Sequence changes in a nanobody against a lysozyme inhibitor domain protein

The target is a C-type lysozyme inhibitor domain-containing protein from Bacteroidota, and the binder is a nanobody. Residues are numbered sequentially along each chain, not by an antibody numbering scheme.

Target sequence: MRHTYLFVLLTFVATSISTSCIKEKETQPMSCVLETANAVFTEASIEVTYTLEVSGDYQVASFYYYDETGKVIIENPTGPSSITVALTNQKLLKAGAEGSVKTGAMKVSYTAQTNTNLYTGSDQCVQTTQ

Starting nanobody: QVQLVESGGGLVQAGGSLRLSCAASGITSSILSMAWYRQDPGKQRALVARIYILGVTIYDDSVKGRFTISRDNAKNTVHLQMNSLKPEDTAVYYCNAWDSSTAKYYWGQGTQVTVSS

Folding the sequences together gives this model.
Amino acid sequence: MRHTYLFVLLTFVATSISTSCIKEKETQPMSCVLETANAVFTEASIEVTYTLEVSGDYQVASFYYYDETGKVIIENPTGPSSITVALTNQKLLKAGAEGSVKTGAMKVSYTAQTNTNLYTGSDQCVQTTQ
Amino acid sequence: QVQLVESGGGLVQAGGSLRLSCAASGITSSILSMAWYRQDPGKQRALVARIYILGVTIYDDSVKGRFTISRDNAKNTVHLQMNSLKPEDTAVYYCNAWDSSTAKYYWGQGTQVTVSS
Repeated sequence: MRHTYLFVLLTFVATSISTSCIKEKETQPMSCVLETANAVFTEASIEVTYTLEVSGDYQVASFYYYDETGKVIIENPTGPSSITVALTNQKLLKAGAEGSVKTGAMKVSYTAQTNTNLYTGSDQCVQTTQ
Repeated sequence: QVQLVESGGGLVQAGGSLRLSCAASGITSSILSMAWYRQDPGKQRALVARIYILGVTIYDDSVKGRFTISRDNAKNTVHLQMNSLKPEDTAVYYCNAWDSSTAKYYWGQGTQVTVSS
């Protein structure tokens, strides 16, 4: 069937043209739900810094952390943020964020250091161009 | 019972450098964290950099690579080396210390930094 090979060649040319036409793929936002693992500390008190880091093309719907009163939520933060609080009585070390990235990153973290211990935790959401 | 005294602020041209210093006195044996904060008119104080007792540091993104925080635990001093200064770095800078035994914060009186273009 020699006419079948001609149809297959035309299909390859058409496929190549179609592939070229659809190569302009727009990057879709990726949903991000970030949460550090729950942690506690052994000291009577610590000082912790919670950090929201952002880069590129992002949207943050919320950033939260835990202080002496419990969960504190910052809605629609306009950019990166650092919050330092004192914690007592083995209260929860935790931060999180919700949002999306197109080509960019969102990261939440906490850091505290004492004479004897280092407390860290993080979570991140990253999308590169592809 | 901790007192903090800042020094080293002033007027500098953009691209220049300043070194801020803060000395802690009083009962300082439980100070686990020292920091520099800045305050713009009508705004709350914002963290610039923090250093813990064993040398872990945290920087605001806007100053990473330009500012360096350091501390001398024997002298109970903290320093902020401010390089490549920009007009937007103009603010009052406050020294901060956290005492773990009382869970209390202490603040200095502030030092003005002014960066002219």

Every structure described here is modelled, and every verdict on binding comes from a computed score of the predicted interface, not from an experiment.

The first step is R50→N, in CDR2 of the nanobody. In the starting design, R50 forms a salt bridge with the target's E47 and lies against E47 and T84. The R50→N variant is likely, by prediction, to bind the target less avidly than the best design so far, which remains the starting design. In the model, N50 hydrogen-bonds to the target's E47 and T49, but the salt bridge is gone. Asparagine is uncharged, so it probably answers the acidic E47 less well than arginine does.

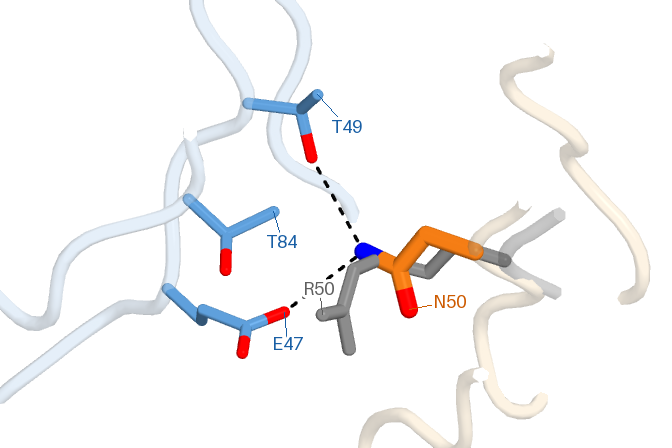
Close-up of R50→N with the target's E47, T49 and T84; the old side chain is gray, the new one orange and the target's residues blue. In every panel, a dashed line is a polar contact in that particular model; the text goes by what most predictions agree on, which may be fewer bonds.

The next step combines R50→N with A103→G, again on the starting design. A103, in CDR3, has only a marginal contact with the target's S45, while R50 holds E47 as before. Carrying R50→N + A103→G, the complex appears far less stable in the prediction than the best design so far, and neither mutation is kept. The model places neither new residue reliably, so their contacts cannot be read. The drop is larger than for R50→N alone; glycine's added backbone freedom may contribute, though no variant tests A103→G by itself.

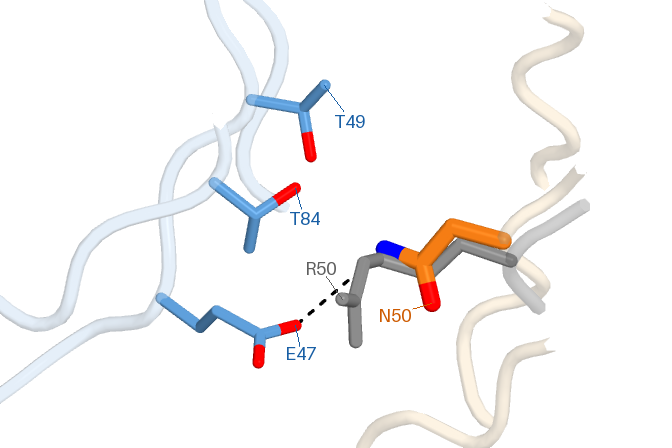
Close-up of R50→N in the double variant, with the target's E47, T49 and T84.

The following step is Y52→K, in CDR2. Y52 is one of the busiest residues of the nanobody: its side chain hydrogen-bonds to T49 and to the backbone of E47 and T111 on the target, and it rests on A112 and Q113. Y52→K is predicted to be strongly unfavorable for binding, and Y52 stays. K52 has no dependable position in the model. Lysine has no aromatic ring, so it probably cannot replace tyrosine's broad contact.

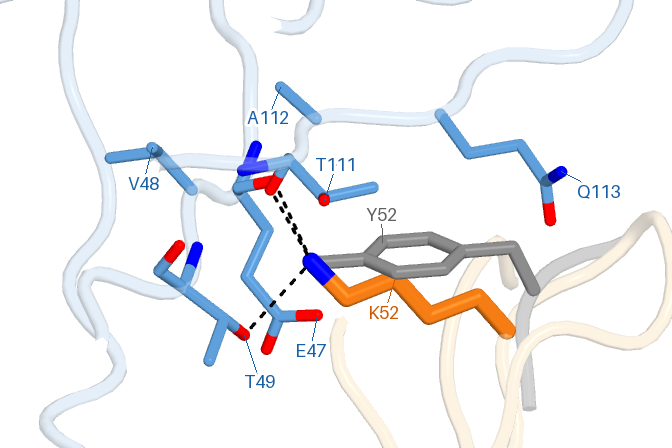
Close-up of Y52→K with the target's E47, V48, T49, T111, A112 and Q113.

Two mutations come together in the next step, S33→R in CDR1 and I53→L in CDR2. S33 hydrogen-bonds to the target's E47, and I53 sits against the target's N115. The S33→R + I53→L variant is likely, by prediction, to bind the target far less avidly than the best design so far, and both original residues are retained. Neither new side chain is placed with confidence. Arginine is much larger than serine and may not fit where S33 sits, but the two mutations are not separated here.

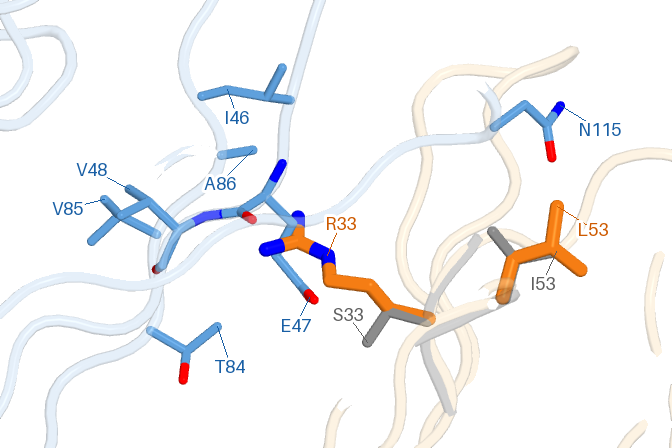
Close-up of S33→R + I53→L, laid onto the earlier design's pose, with the target's I46, E47, V48, T84, V85, A86 and N115.

The next step pairs L32→Q in CDR1 with Y105→R in CDR3. L32 touches the target's T114; Y105 hydrogen-bonds to the target's E47 and lies against it. Carrying L32→Q + Y105→R, the complex appears more stable in the prediction than the best design so far, so this variant becomes the new best and both mutations are carried forward. Q32 still touches T114 and adds a hydrogen bond to N115, while R105 forms a salt bridge with E47. Elsewhere, Y52 loses its hydrogen bond to the backbone of E47. The added polar and charged contacts probably outweigh that loss, but the gain cannot be divided between the two mutations.

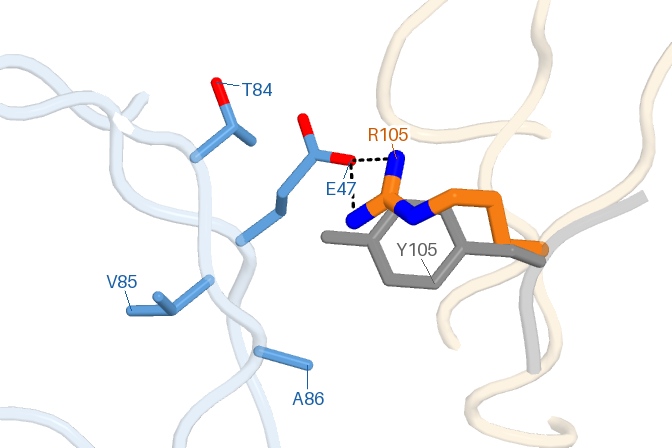
Close-up of Y105→R with the target's E47, T84, V85 and A86.

On this new background, the next step is V56→W in CDR2. V56 touches the target's Q113 with its side chain and hydrogen-bonds to it through its backbone. V56→W is predicted to be unfavorable for binding, and valine is kept. W56 retains the backbone hydrogen bond and reaches more of the target, touching T111 and L118 as well as Q113. The contacts therefore do not explain the result; accommodating so large a side chain may carry a cost that they do not show.

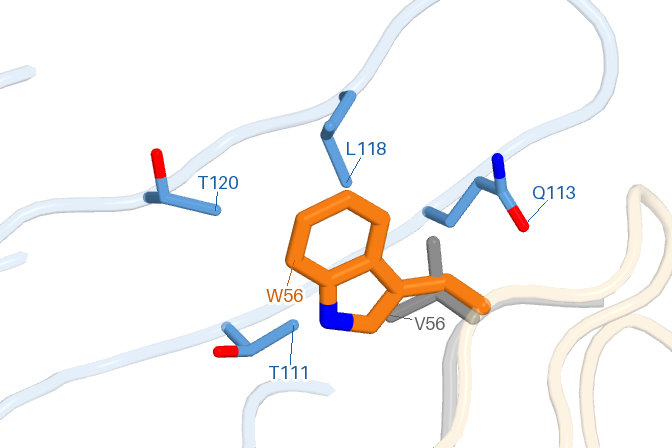
Close-up of V56→W with the target's T111, Q113, L118 and T120.

The next step is I58→K, at the end of CDR2, where I58 lies against the target's T49 and T111. The I58→K variant is likely, by prediction, to bind the target far less avidly than the best design so far, and I58 stays. K58 still touches both threonines, but the binder's Q32 and Y52 lose their contacts with T114 and T111, respectively. A charged side chain probably gains little beside two uncharged threonines.

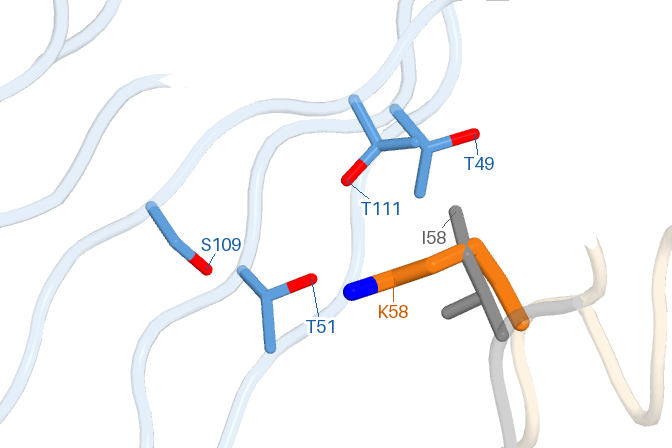
Close-up of I58→K with the target's T49, T51, S109 and T111.

In CDR3, the next step is W98→A. W98 covers a patch of the target made up of S45, I46, E47 and A86. Carrying W98→A, the complex appears far less stable in the prediction than the best design so far, which is left unchanged. A98 has no reliable position in the model. Alanine is far smaller than tryptophan, so most of the contact with this patch is probably lost.

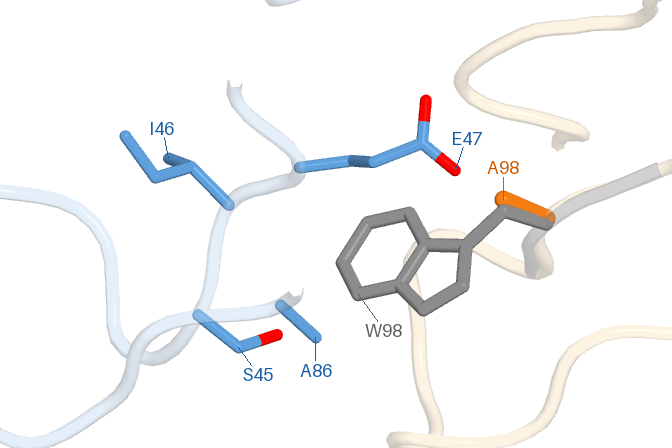
Close-up of W98→A, laid onto the earlier design's pose, with the target's S45, I46, E47 and A86.

The next step returns to CDR2 with Y52→P. In the current best design, Y52 hydrogen-bonds to the side chain of the target's T49 and to the backbone of T111, and rests on T111, A112 and Q113. Y52→P is predicted to be strongly unfavorable for binding, and tyrosine remains. The model gives P52 no trustworthy placement. Proline has neither an aromatic ring nor a hydroxyl group, so it probably cannot stand in for tyrosine.

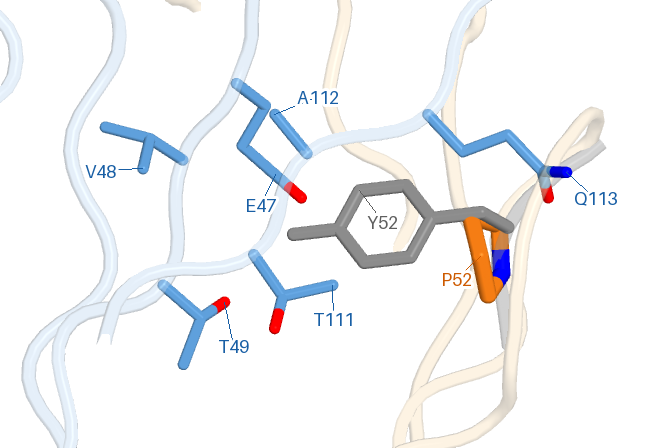
Close-up of Y52→P, laid onto the earlier design's pose, with the target's E47, V48, T49, T111, A112 and Q113.

Two CDR3 residues change in the following step, S100→D + R105→K. S100 makes a backbone hydrogen bond to the target's S45, and R105 a salt bridge with the target's E47. The double variant is likely, by prediction, to bind the target far less avidly than the best design so far, and neither mutation is carried forward. D100 keeps the backbone hydrogen bond, but K105 now hydrogen-bonds to the backbone of T84 instead of pairing with E47. The lost salt bridge may account for part of the drop, though the two mutations cannot be told apart.

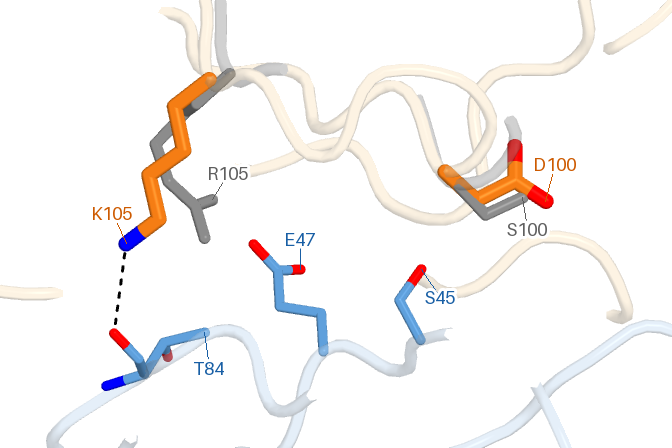
Close-up of R105→K + S100→D with the target's S45, E47 and T84.

The next step is L54→K, in CDR2. L54 touches the target's Q113 and N115 and makes a backbone hydrogen bond to Q113. Carrying L54→K, the complex appears about as stable in the prediction as the best design so far, and L54 is kept. K54 still touches Q113 and N115, although the backbone hydrogen bond is no longer seen. Lysine is long enough to keep the side-chain contacts, which probably offsets that loss.

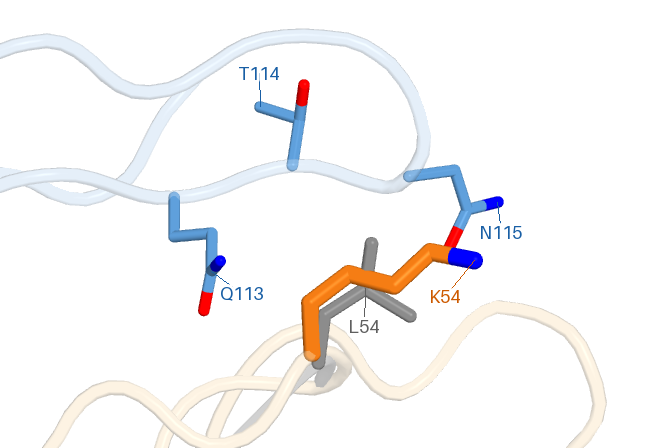
Close-up of L54→K with the target's Q113, T114 and N115.

The same residue changes again in the next step, L54→S, with the same contacts to Q113 and N115 at stake. L54→S is predicted to be strongly unfavorable for binding, so leucine stays. S54 is not placed with confidence. Serine is much shorter than leucine or lysine, and probably too small to cover Q113 and N115.

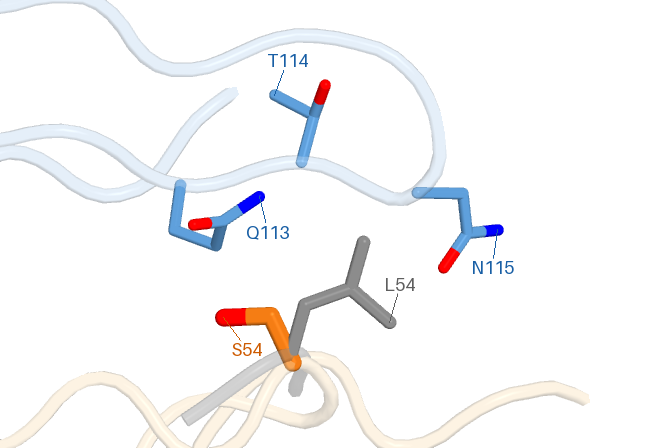
Close-up of L54→S with the target's Q113, T114 and N115.

Y52→S follows, replacing the tyrosine that bonds to the target's T49 and T111 and rests on T111, A112 and Q113. The Y52→S variant is likely, by prediction, to bind the target far less avidly than the best design so far, which keeps Y52. No dependable position is found for S52. Serine has a hydroxyl group, as tyrosine does, but not the ring, which suggests that a hydroxyl alone is not enough here.

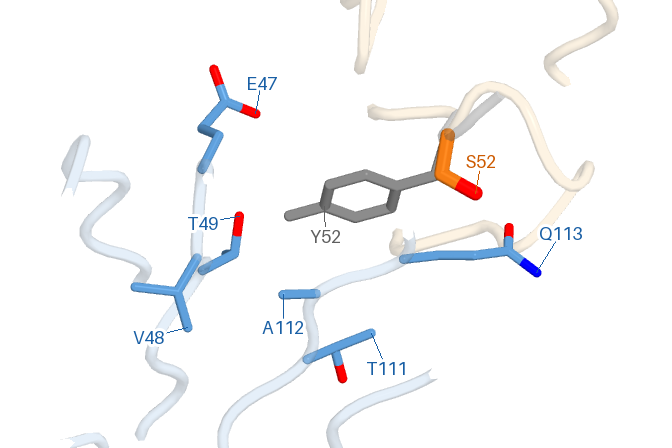
Close-up of Y52→S, laid onto the earlier design's pose, with the target's E47, V48, T49, T111, A112 and Q113.

The next step is I58→M, which exchanges one hydrophobic residue for another against the target's T49 and T111. Carrying I58→M, the complex appears less stable in the prediction than the best design so far, and I58 is retained. M58 touches the same two threonines, while the binder's I53 loses its contact with T114. Methionine is more flexible than isoleucine, which may be a disadvantage, but the contacts account for little of the change.

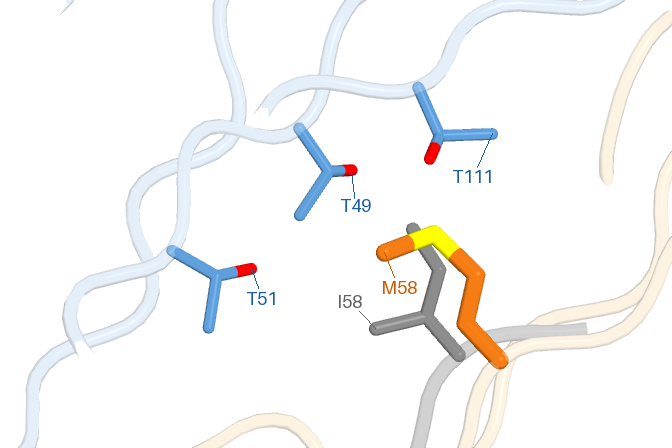
Close-up of I58→M with the target's T49, T51 and T111.

The next step joins L54→S with I58→H, affecting the contacts of L54 with the target's Q113 and N115 and those of I58 with T49 and T111. L54→S + I58→H is predicted to be strongly unfavorable for binding, and both original residues stay. Neither S54 nor H58 is placed reliably. Since L54→S alone is predicted to do great harm, the short serine probably suffices to explain the result, and the effect of I58→H remains unknown.

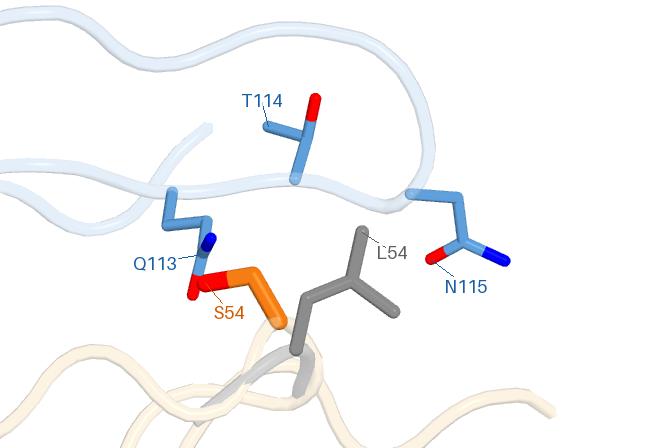
Close-up of L54→S in the double variant, laid onto the earlier design's pose, with the target's Q113, T114 and N115.

Y52→K is then tried again, this time with Q32 and R105 in place. Y52 still bonds to the target's T49 and T111 and rests on T111, A112 and Q113. The variant is likely, by prediction, to bind the target far less avidly than the best design so far, and Y52 is kept. K52 again lacks a reliable position. The missing aromatic ring is the probable reason, as on the earlier background.

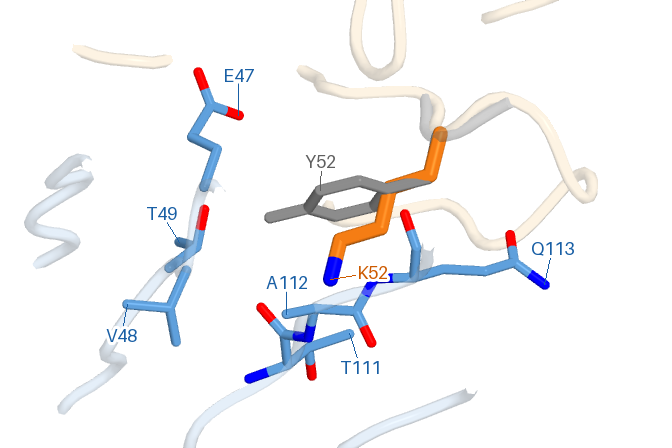
Close-up of Y52→K, laid onto the earlier design's pose, with the target's E47, V48, T49, T111, A112 and Q113.

The next step is I58→T, once more at the position facing the target's T49 and T111. Carrying I58→T, the complex appears less stable in the prediction than the best design so far, and isoleucine remains. T58 touches both threonines, and the binder's Y52 regains its hydrogen bond to the backbone of E47, but Q32 loses its contact with T114. Threonine is smaller and more polar than isoleucine, so its contact is probably weaker.

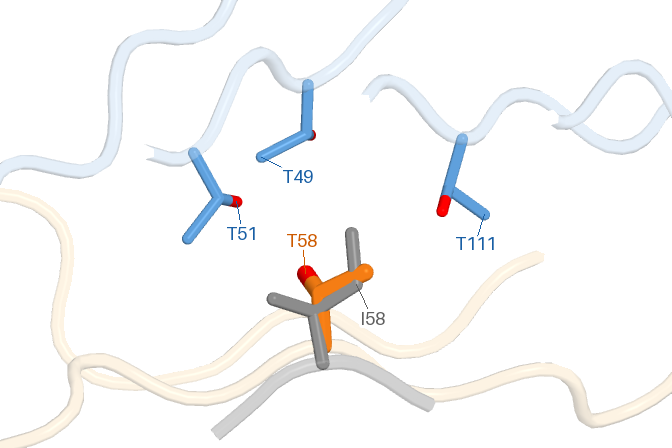
Close-up of I58→T with the target's T49, T51 and T111.

I58→P comes next, at the same position and with the same two threonines beneath it. I58→P is predicted to be favorable for binding, so it joins Q32 and R105 in a new best design. P58 touches only T49, but the binder's R50 and Y52 both settle against E47, and Y52 hydrogen-bonds to the backbone of E47. Proline is rigid and may help hold this stretch of CDR2 in a suitable shape, though the contacts do not prove it.

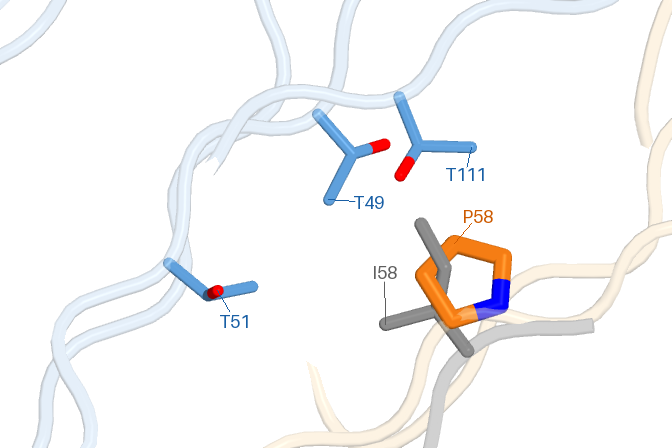
Close-up of I58→P with the target's T49, T51 and T111.

The overall best is therefore the starting nanobody with L32→Q, Y105→R and I58→P, and it is predicted to bind far better than the starting design.

Final nanobody: QVQLVESGGGLVQAGGSLRLSCAASGITSSIQSMAWYRQDPGKQRALVARIYILGVTPYDDSVKGRFTISRDNAKNTVHLQMNSLKPEDTAVYYCNAWDSSTAKRYWGQGTQVTVSS

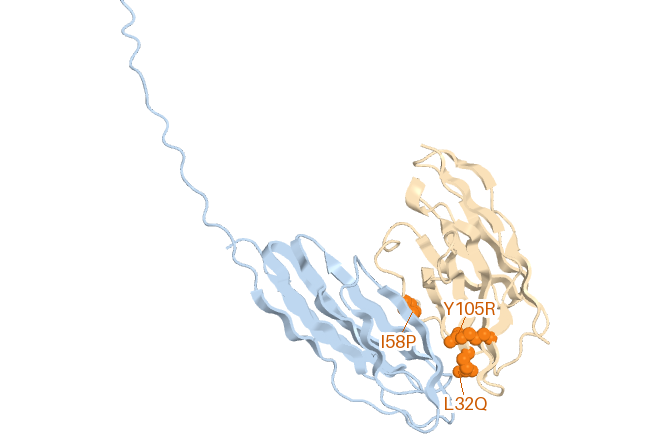
The whole final complex, with the target in pale blue, the binder in pale orange and the side chains that differ from the start as orange spheres.

Taken together, the predictions favor a binder that meets the target's acidic E47 with positive charge. Arginine at position 50 does this, and asparagine there is predicted to be worse. Arginine at 105 makes a second salt bridge, although it was tested only alongside other mutations. Position 52 calls for tyrosine: lysine, proline and serine are all predicted to be far worse. Position 98 favors a large aromatic side chain over the small alanine, the only alternative tried. At position 54 the side chain needs length to cover Q113 and N115, which leucine and lysine both have and serine lacks.

Position 58 is the least transparent. Proline is favored there over isoleucine, while methionine, threonine and especially lysine are disfavored, and the number of contacts does not predict the order. Position 56 shows the same limit, since tryptophan touches more of the target than valine yet is predicted to be worse. Glutamine at 32 offers a hydrogen bond to N115, but its share of the improvement is not isolated. The predictions thus advise against shortening residues 54 and 98, replacing Y52, removing the charge at 50, or adding bulk at 56 merely to gain contact.